Interviewer: The target is the bacterial ATP-dependent Clp protease adapter protein ClpS: MPDDTPTQRQEDDTEFESELPTVVAPKVALVFHDDPETPADFVLHLLERFCGQDETRAREIVRRLADKGQAVAGEFNQAVGRIKLGQVQEAARGKYPFRATLEPLD

The starting nanobody, numbered sequentially along its chain, is: DVQLQESGGGLVQAGGSLRLSCAASGSVTFGYTSGWWRQAPGKEREFVARINFFGDTELADSVKGRFTISIDSAENTLALQMNRLKPEDTAVYYCFARSVDDYWGQGTQVTVSS

Computed backbone of the complex, before any changes:
Amino acid sequence: MPDDTPTQRQEDDTEFESELPTVVAPKVALVFHDDPETPADFVLHLLERFCGQDETRAREIVRRLADKGQAVAGEFNQAVGRIKLGQVQEAARGKYPFRATLEPLD
Amino acid sequence: DVQLQESGGGLVQAGGSLRLSCAASGSVTFGYTSGWWRQAPGKEREFVARINFFGDTELADSVKGRFTISIDSAENTLALQMNRLKPEDTAVYYCFARSVDDYWGQGTQVTVSS
């Protein structure tokens, strides 16, 4: 019977789940942690390349990182956050003691 | 304490070419965003070209197809190749590097005679 259309419309509604607002759990913060050896230019690169930050925001985040010892690099759903964490860790592997974590946003 | 130093400017006939170079020293690199601006007498400084870490370039419309920007990471230099120069390209050319802070060179004069 052709009345599986509601099921197909439910799959069309999958788009809503991919565009959930920032307040929808479970979201995580990707947090960068300061250290004395990782260059600021490298962190700016990570923010722009992997975290969706433009130049202005990236510079603000790096200043906050230096001032506070840590800074939120971006907010993502948990699955995307894990990908971003892996990307920034791999970019730093063997080069710098750079450290990032995923933290719940509540 | 000069952290960016331009070279390669000079006098050239219209239709000619020049290659500008910018050397970075101290802690300054071309590792994020860098480029070239120019200023003609009596005018505001204007954008010419930029290049980012990924190699993406942007050129002002007035120089597209004539100018090319590049980075030599081994020499820690930024270059601007200027071809088919016109009298309206006459200006002081400034090297620029952006990190957490902005750095400017002292400028090099380019004069294009008709």

Designer: None of these binders has been made or assayed; structures and binding effects alike are predictions.

Interviewer: What do the binder substitutions Gly31Ala and Arg98Asn do?

Designer: They are predicted to destabilize the complex, so the starting design remains the baseline. Gly31 in CDR1 only grazes target Asp41, while Arg98 in CDR3 forms a salt bridge with target Glu55 and rests against the like-charged target Arg59. Asparagine cannot keep that bridge, but the variant has no reliable pose, and either substitution could be responsible.

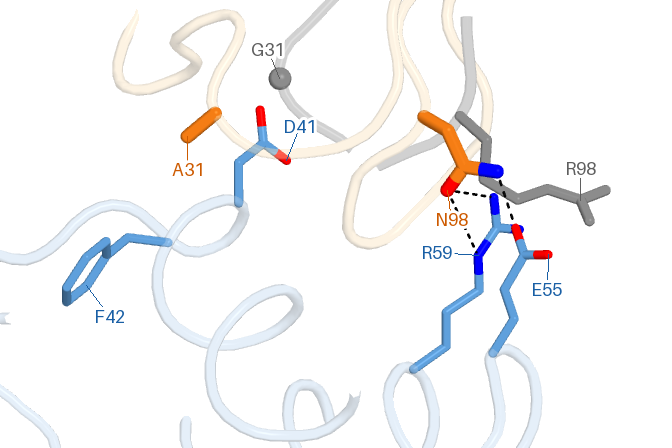
Arg98Asn and Gly31Ala near target Asp41, Phe42, Glu55 and Arg59, with old side chains gray, new ones orange and target residues blue. Here and below, any dashes link polar atoms that lie close in one sampled model; only those that persist from model to model count as bonds in the text.

Interviewer: What about Thr29Ser with Asn52Arg?

Designer: This pair is predicted to stabilize the complex and enters the baseline. In CDR1, serine keeps threonine's hydrogen bond to target Asp41. In CDR2, Asn52 has no lasting contact, whereas the longer, positive arginine forms salt bridges with target Glu48 and Glu55. These plausibly explain the gain, though the substitutions are not separated.

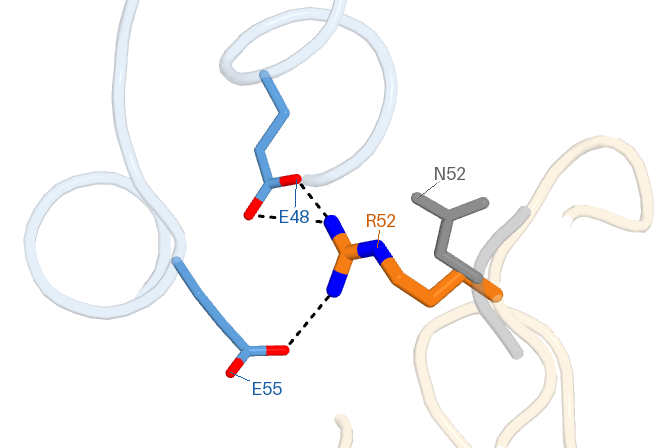
Asn52Arg with target Glu48 and Glu55.

Interviewer: And Thr33Pro with Arg98Ile?

Designer: The prediction is a strongly destabilized complex, so neither is kept. Thr33 in CDR1 hydrogen-bonds to target Glu55, which is also Arg98's partner. The new contacts are uncertain, but proline lacks the hydroxyl and isoleucine the charge that suit this carboxylate.

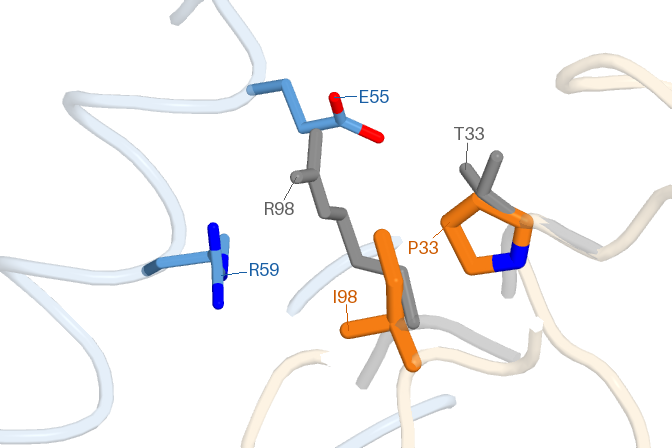
Arg98Ile and Thr33Pro laid onto the baseline pose, beside target Glu55 and Arg59.

Interviewer: How do Ser99Val and Asp101Glu fare in CDR3?

Designer: They are predicted to stabilize the complex, and both carry forward. Valine gives up serine's hydrogen bond to target Asp41 but keeps the backbone bond to target Arg59. Binder Tyr32 also stops packing against Asp41. Asp101 only brushes target Arg59 and Arg63, whereas glutamate, a carbon longer, forms a salt bridge with Arg63, which may help offset those losses.

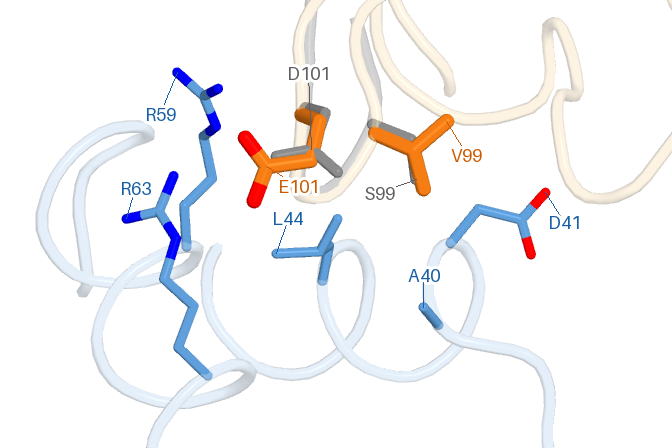
Ser99Val and Asp101Glu with target Ala40, Asp41, Leu44, Arg59 and Arg63.

Interviewer: What happens with Arg98Ile and Val100Ile?

Designer: They are expected to destabilize the complex greatly, and the baseline stands. Val100 lies against target Val62 and Arg63, its backbone hydrogen-bonding to Arg59 and Arg63. With no dependable pose, I can only infer that losing Arg98's bridge to target Glu55 hurts, or that a larger residue crowds position 100.

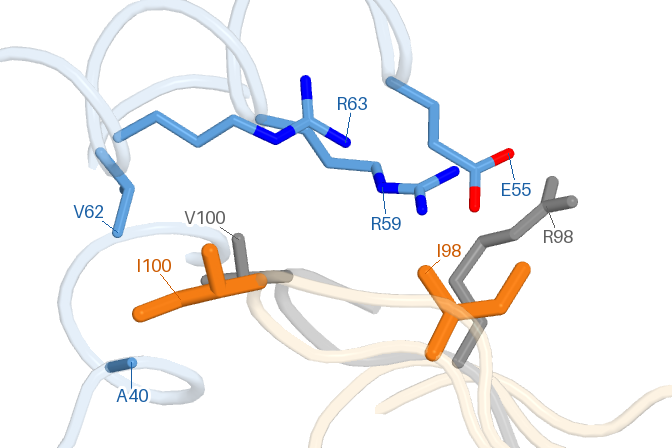
Val100Ile and Arg98Ile with target Ala40, Glu55, Arg59, Val62 and Arg63.

Interviewer: What about Thr33Tyr and Asp102Tyr?

Designer: Both are dropped, as the step is predicted to destabilize the complex severely. Thr33 bonds to target Glu55, and Asp102 in CDR3 forms a salt bridge with target Arg59. The tyrosines cannot be placed reliably, but one puts a bulky ring where a small polar group sits, and the other removes a complementary charge.

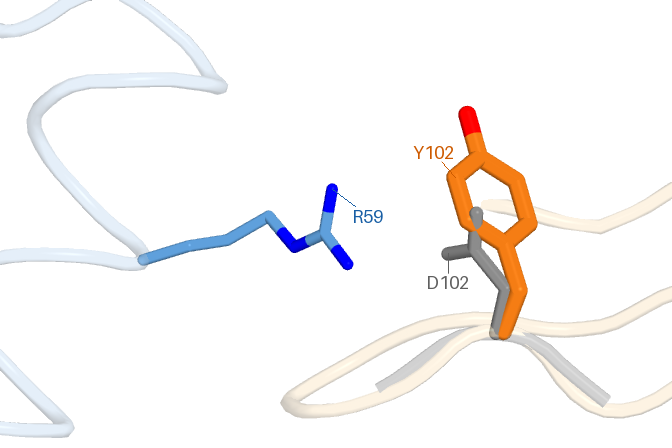
Asp102Tyr laid onto the baseline pose, beside target Arg59.

Interviewer: And Arg52Asn together with Arg98Ile?

Designer: A large destabilization is predicted, so the arginines stay. Arg52 pairs with target Glu48 and Glu55, and Arg98 with Glu55. The variant's pose is unresolved, but neutral replacements would leave this acidic patch without its positive partners.

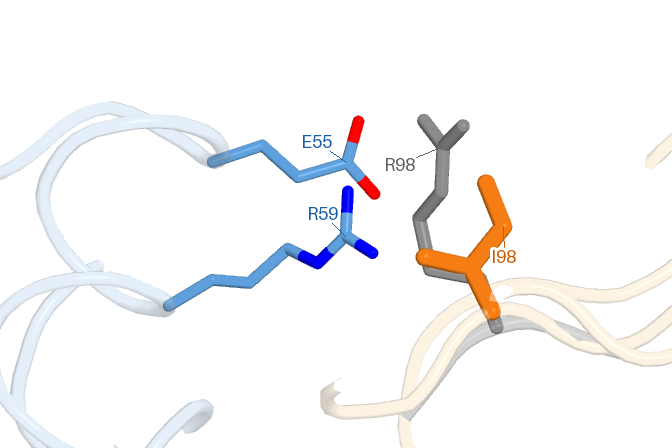
Arg98Ile laid onto the baseline pose, beside target Glu55 and Arg59.

Interviewer: What if Arg52Asn comes with Glu58Lys?

Designer: That too is predicted to destabilize the complex sharply, leaving the baseline unchanged. Binder Glu58 in CDR2 has no persistent target contact, and no trustworthy pose emerges with lysine there. Positive charge at 58 apparently cannot replace Arg52's direct bridges to target Glu48 and Glu55.

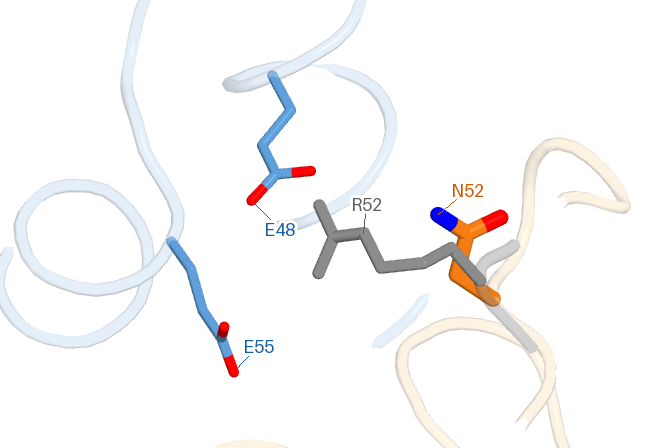
Arg52Asn with target Glu48 and Glu55.

Interviewer: How about Val99Ile and Glu101Tyr?

Designer: Together they are predicted to stabilize the complex, giving a new baseline. Isoleucine keeps the backbone bond to target Arg59 and, with an extra carbon, packs against target Asp41. Tyrosine loses glutamate's bridge and only skims target Arg59 and Arg63. The added packing may outweigh that loss, so this does not show that tyrosine itself helps.

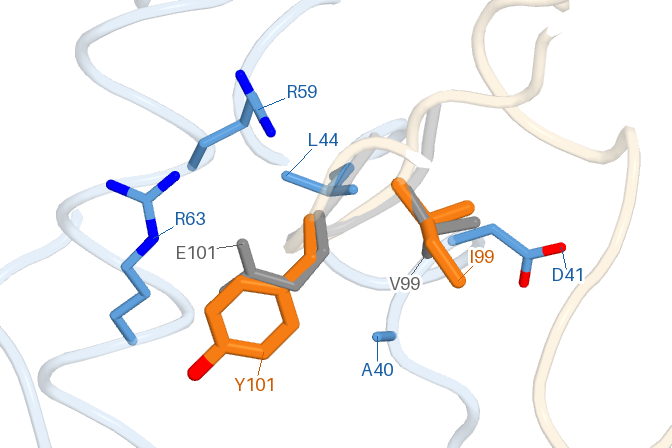
Val99Ile and Glu101Tyr with target Ala40, Asp41, Leu44, Arg59 and Arg63.

Interviewer: What comes of Arg52Asn with Phe53Tyr?

Designer: The complex is predicted to be much less stable, and neither is retained. Phe53 in CDR2 rests against target His45 and Glu48. The variant has no clear pose, and losing Arg52's salt bridges could be explanation enough, so the effect of the added hydroxyl is unknown.

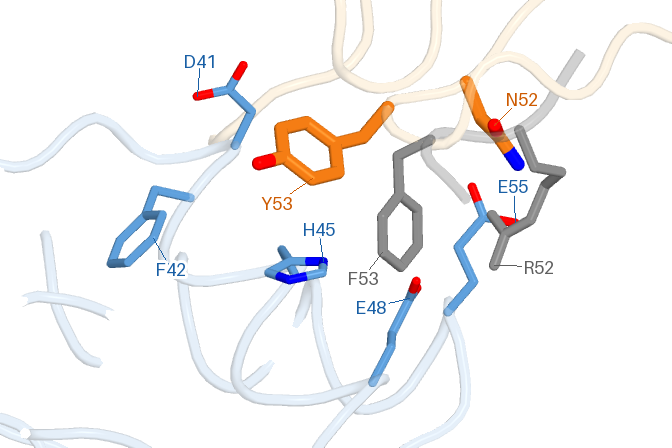
Phe53Tyr and Arg52Asn with target Asp41, Phe42, His45, Glu48 and Glu55.

Interviewer: And Phe53Tyr with Ile99Ser?

Designer: This step is predicted to destabilize the complex substantially, so the baseline holds. Tyrosine keeps the ring's contact with target His45 but loses that with Glu48. Serine retains the backbone bond to target Arg59 and trades packing against target Asp41 for a hydrogen bond. Both positions lose packing, which suggests that close fit matters more here than added hydroxyls.

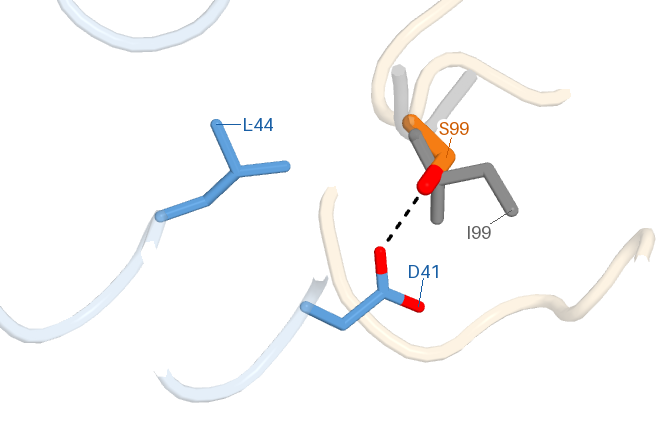
Ile99Ser with target Asp41 and Leu44.

Interviewer: What do Gly31Phe and Tyr101Gln do?

Designer: They are computed to destabilize the complex heavily and are discarded. In this baseline, Gly31's backbone hydrogen-bonds to target His45, while Tyr101 hardly meets the target. A large ring at 31 might disrupt that close approach, though there is no reliable pose to confirm it.

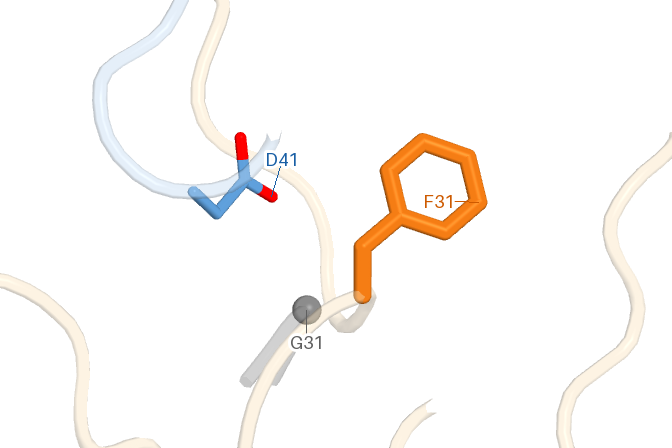
Gly31Phe with target Asp41.

Interviewer: What about Thr33Gly and Arg52Asn?

Designer: The prediction is a major destabilization, so neither carries forward. The new arrangement is uncertain, but the step removes both Thr33's hydroxyl, which bonds to target Glu55, and Arg52's charge, which serves target Glu48 and Glu55. Glycine may also loosen the loop.

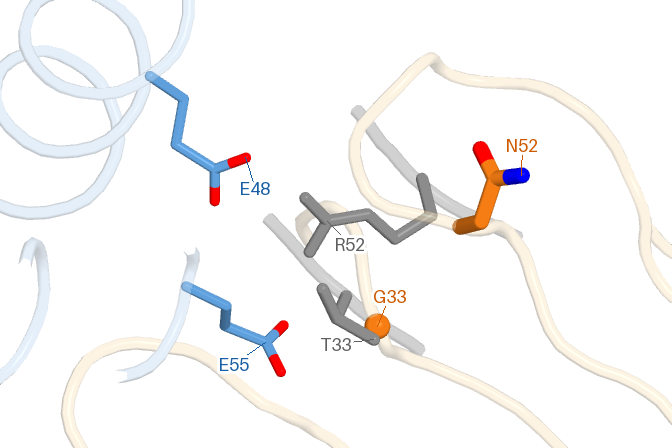
Arg52Asn and Thr33Gly laid onto the baseline pose, beside target Glu48 and Glu55.

Interviewer: How do Gly31Asn and Tyr32Arg fare?

Designer: They are predicted to destabilize the complex strongly and are set aside. Tyr32 in CDR1 lies against target Leu44, Glu48, Glu55 and Arg59 and hydrogen-bonds to Glu48. Arginine might suit the acids but probably cannot reproduce the ring's fit, and asparagine may disturb Gly31's backbone bond to target His45. Without a dependable pose, both remain inferences.

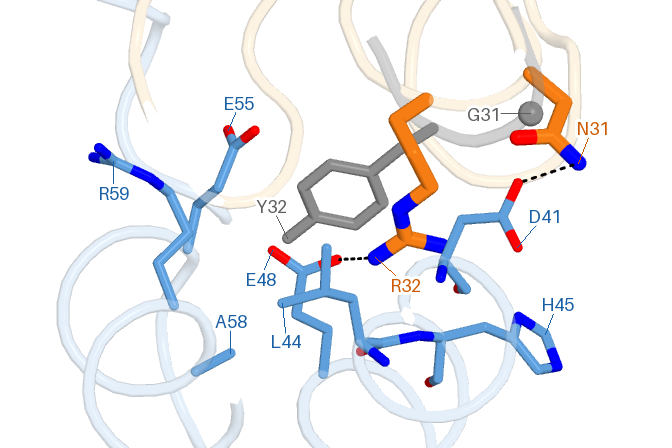
Tyr32Arg and Gly31Asn with target Asp41, Leu44, His45, Glu48, Glu55, Ala58 and Arg59.

Interviewer: And Phe53Ser with Val100Gln?

Designer: A greatly destabilized complex is predicted, so the baseline stays. Serine removes the ring that meets target His45 and Glu48, and glutamine puts a longer, polar chain where valine meets target Val62 and Arg63. Lost nonpolar packing is a plausible cause, although the variant cannot be positioned with confidence.

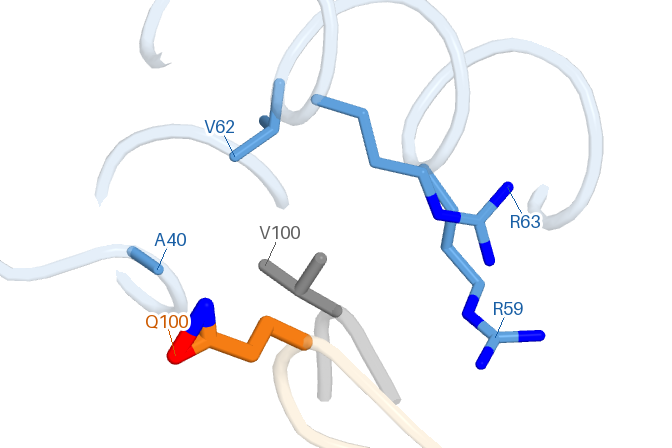
Val100Gln laid onto the baseline pose, beside target Ala40, Arg59, Val62 and Arg63.

Interviewer: What happens with Phe54Asp and Tyr101Glu?

Designer: They are predicted to stabilize the complex, and both join the baseline. Glutamate replaces tyrosine's glancing contact with a salt bridge to target Arg63. Position 54 in CDR2 has no steady contact before or after, so its own contacts explain nothing, but neighboring Phe53 gains packing against target Arg49. Either gain could contribute.

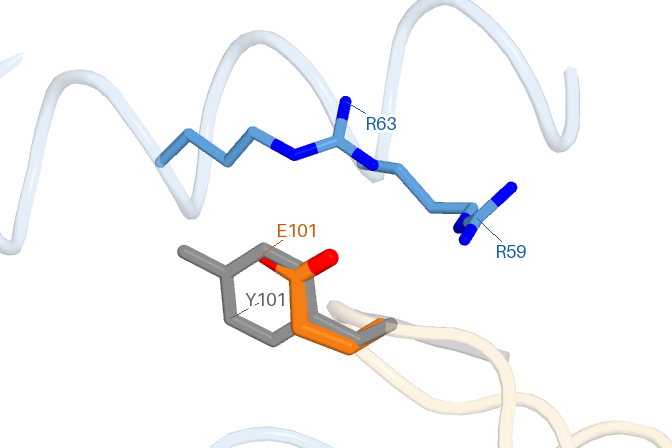
Tyr101Glu with target Arg59 and Arg63.

Interviewer: Which design is best overall?

Designer: This baseline, which is predicted to form a far more stable complex than the starting design, with a confidently modelled interface. It carries Thr29Ser, Asn52Arg, Phe54Asp, Ser99Ile and Asp101Glu: DVQLQESGGGLVQAGGSLRLSCAASGSVSFGYTSGWWRQAPGKEREFVARIRFDGDTELADSVKGRFTISIDSAENTLALQMNRLKPEDTAVYYCFARIVEDYWGQGTQVTVSS

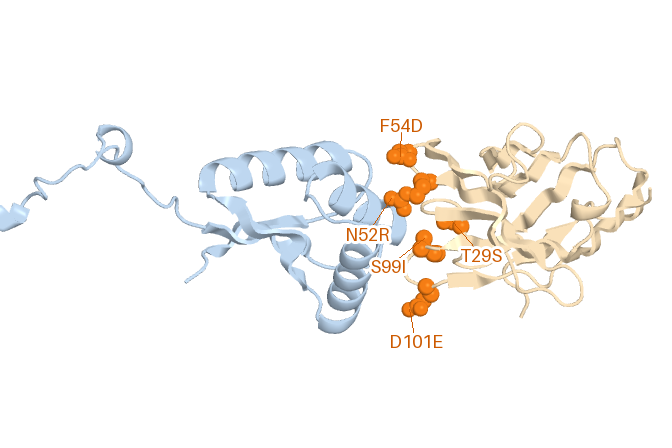
The whole final complex, with the target pale blue, the binder pale orange and side chains that differ from the start as orange spheres.

Interviewer: So what does this target want from a binder?

Designer: The predictions favor matching the charges along its helices while packing closely against them. Target Glu48 and Glu55 are met by binder arginines at 52 and 98, an aromatic ring with a hydroxyl at 32, and a small hydrogen-bond donor at 33. Target Arg59 and Arg63 are met by binder Asp102 and Glu101, though the acid at 101 appears dispensable, and by the backbone at 99 and 100.

For packing, they favor binder Phe53, Ile99 and Val100, with glycine at 31 letting the backbone approach target His45. They disfavor neutralizing either binder arginine, enlarging position 31, replacing Tyr32, Thr33 or Asp102, and making the nonpolar packing residues polar. Because the substitutions come in pairs, each single-position preference is an inference, with the most consistent support for keeping Arg52 and Arg98.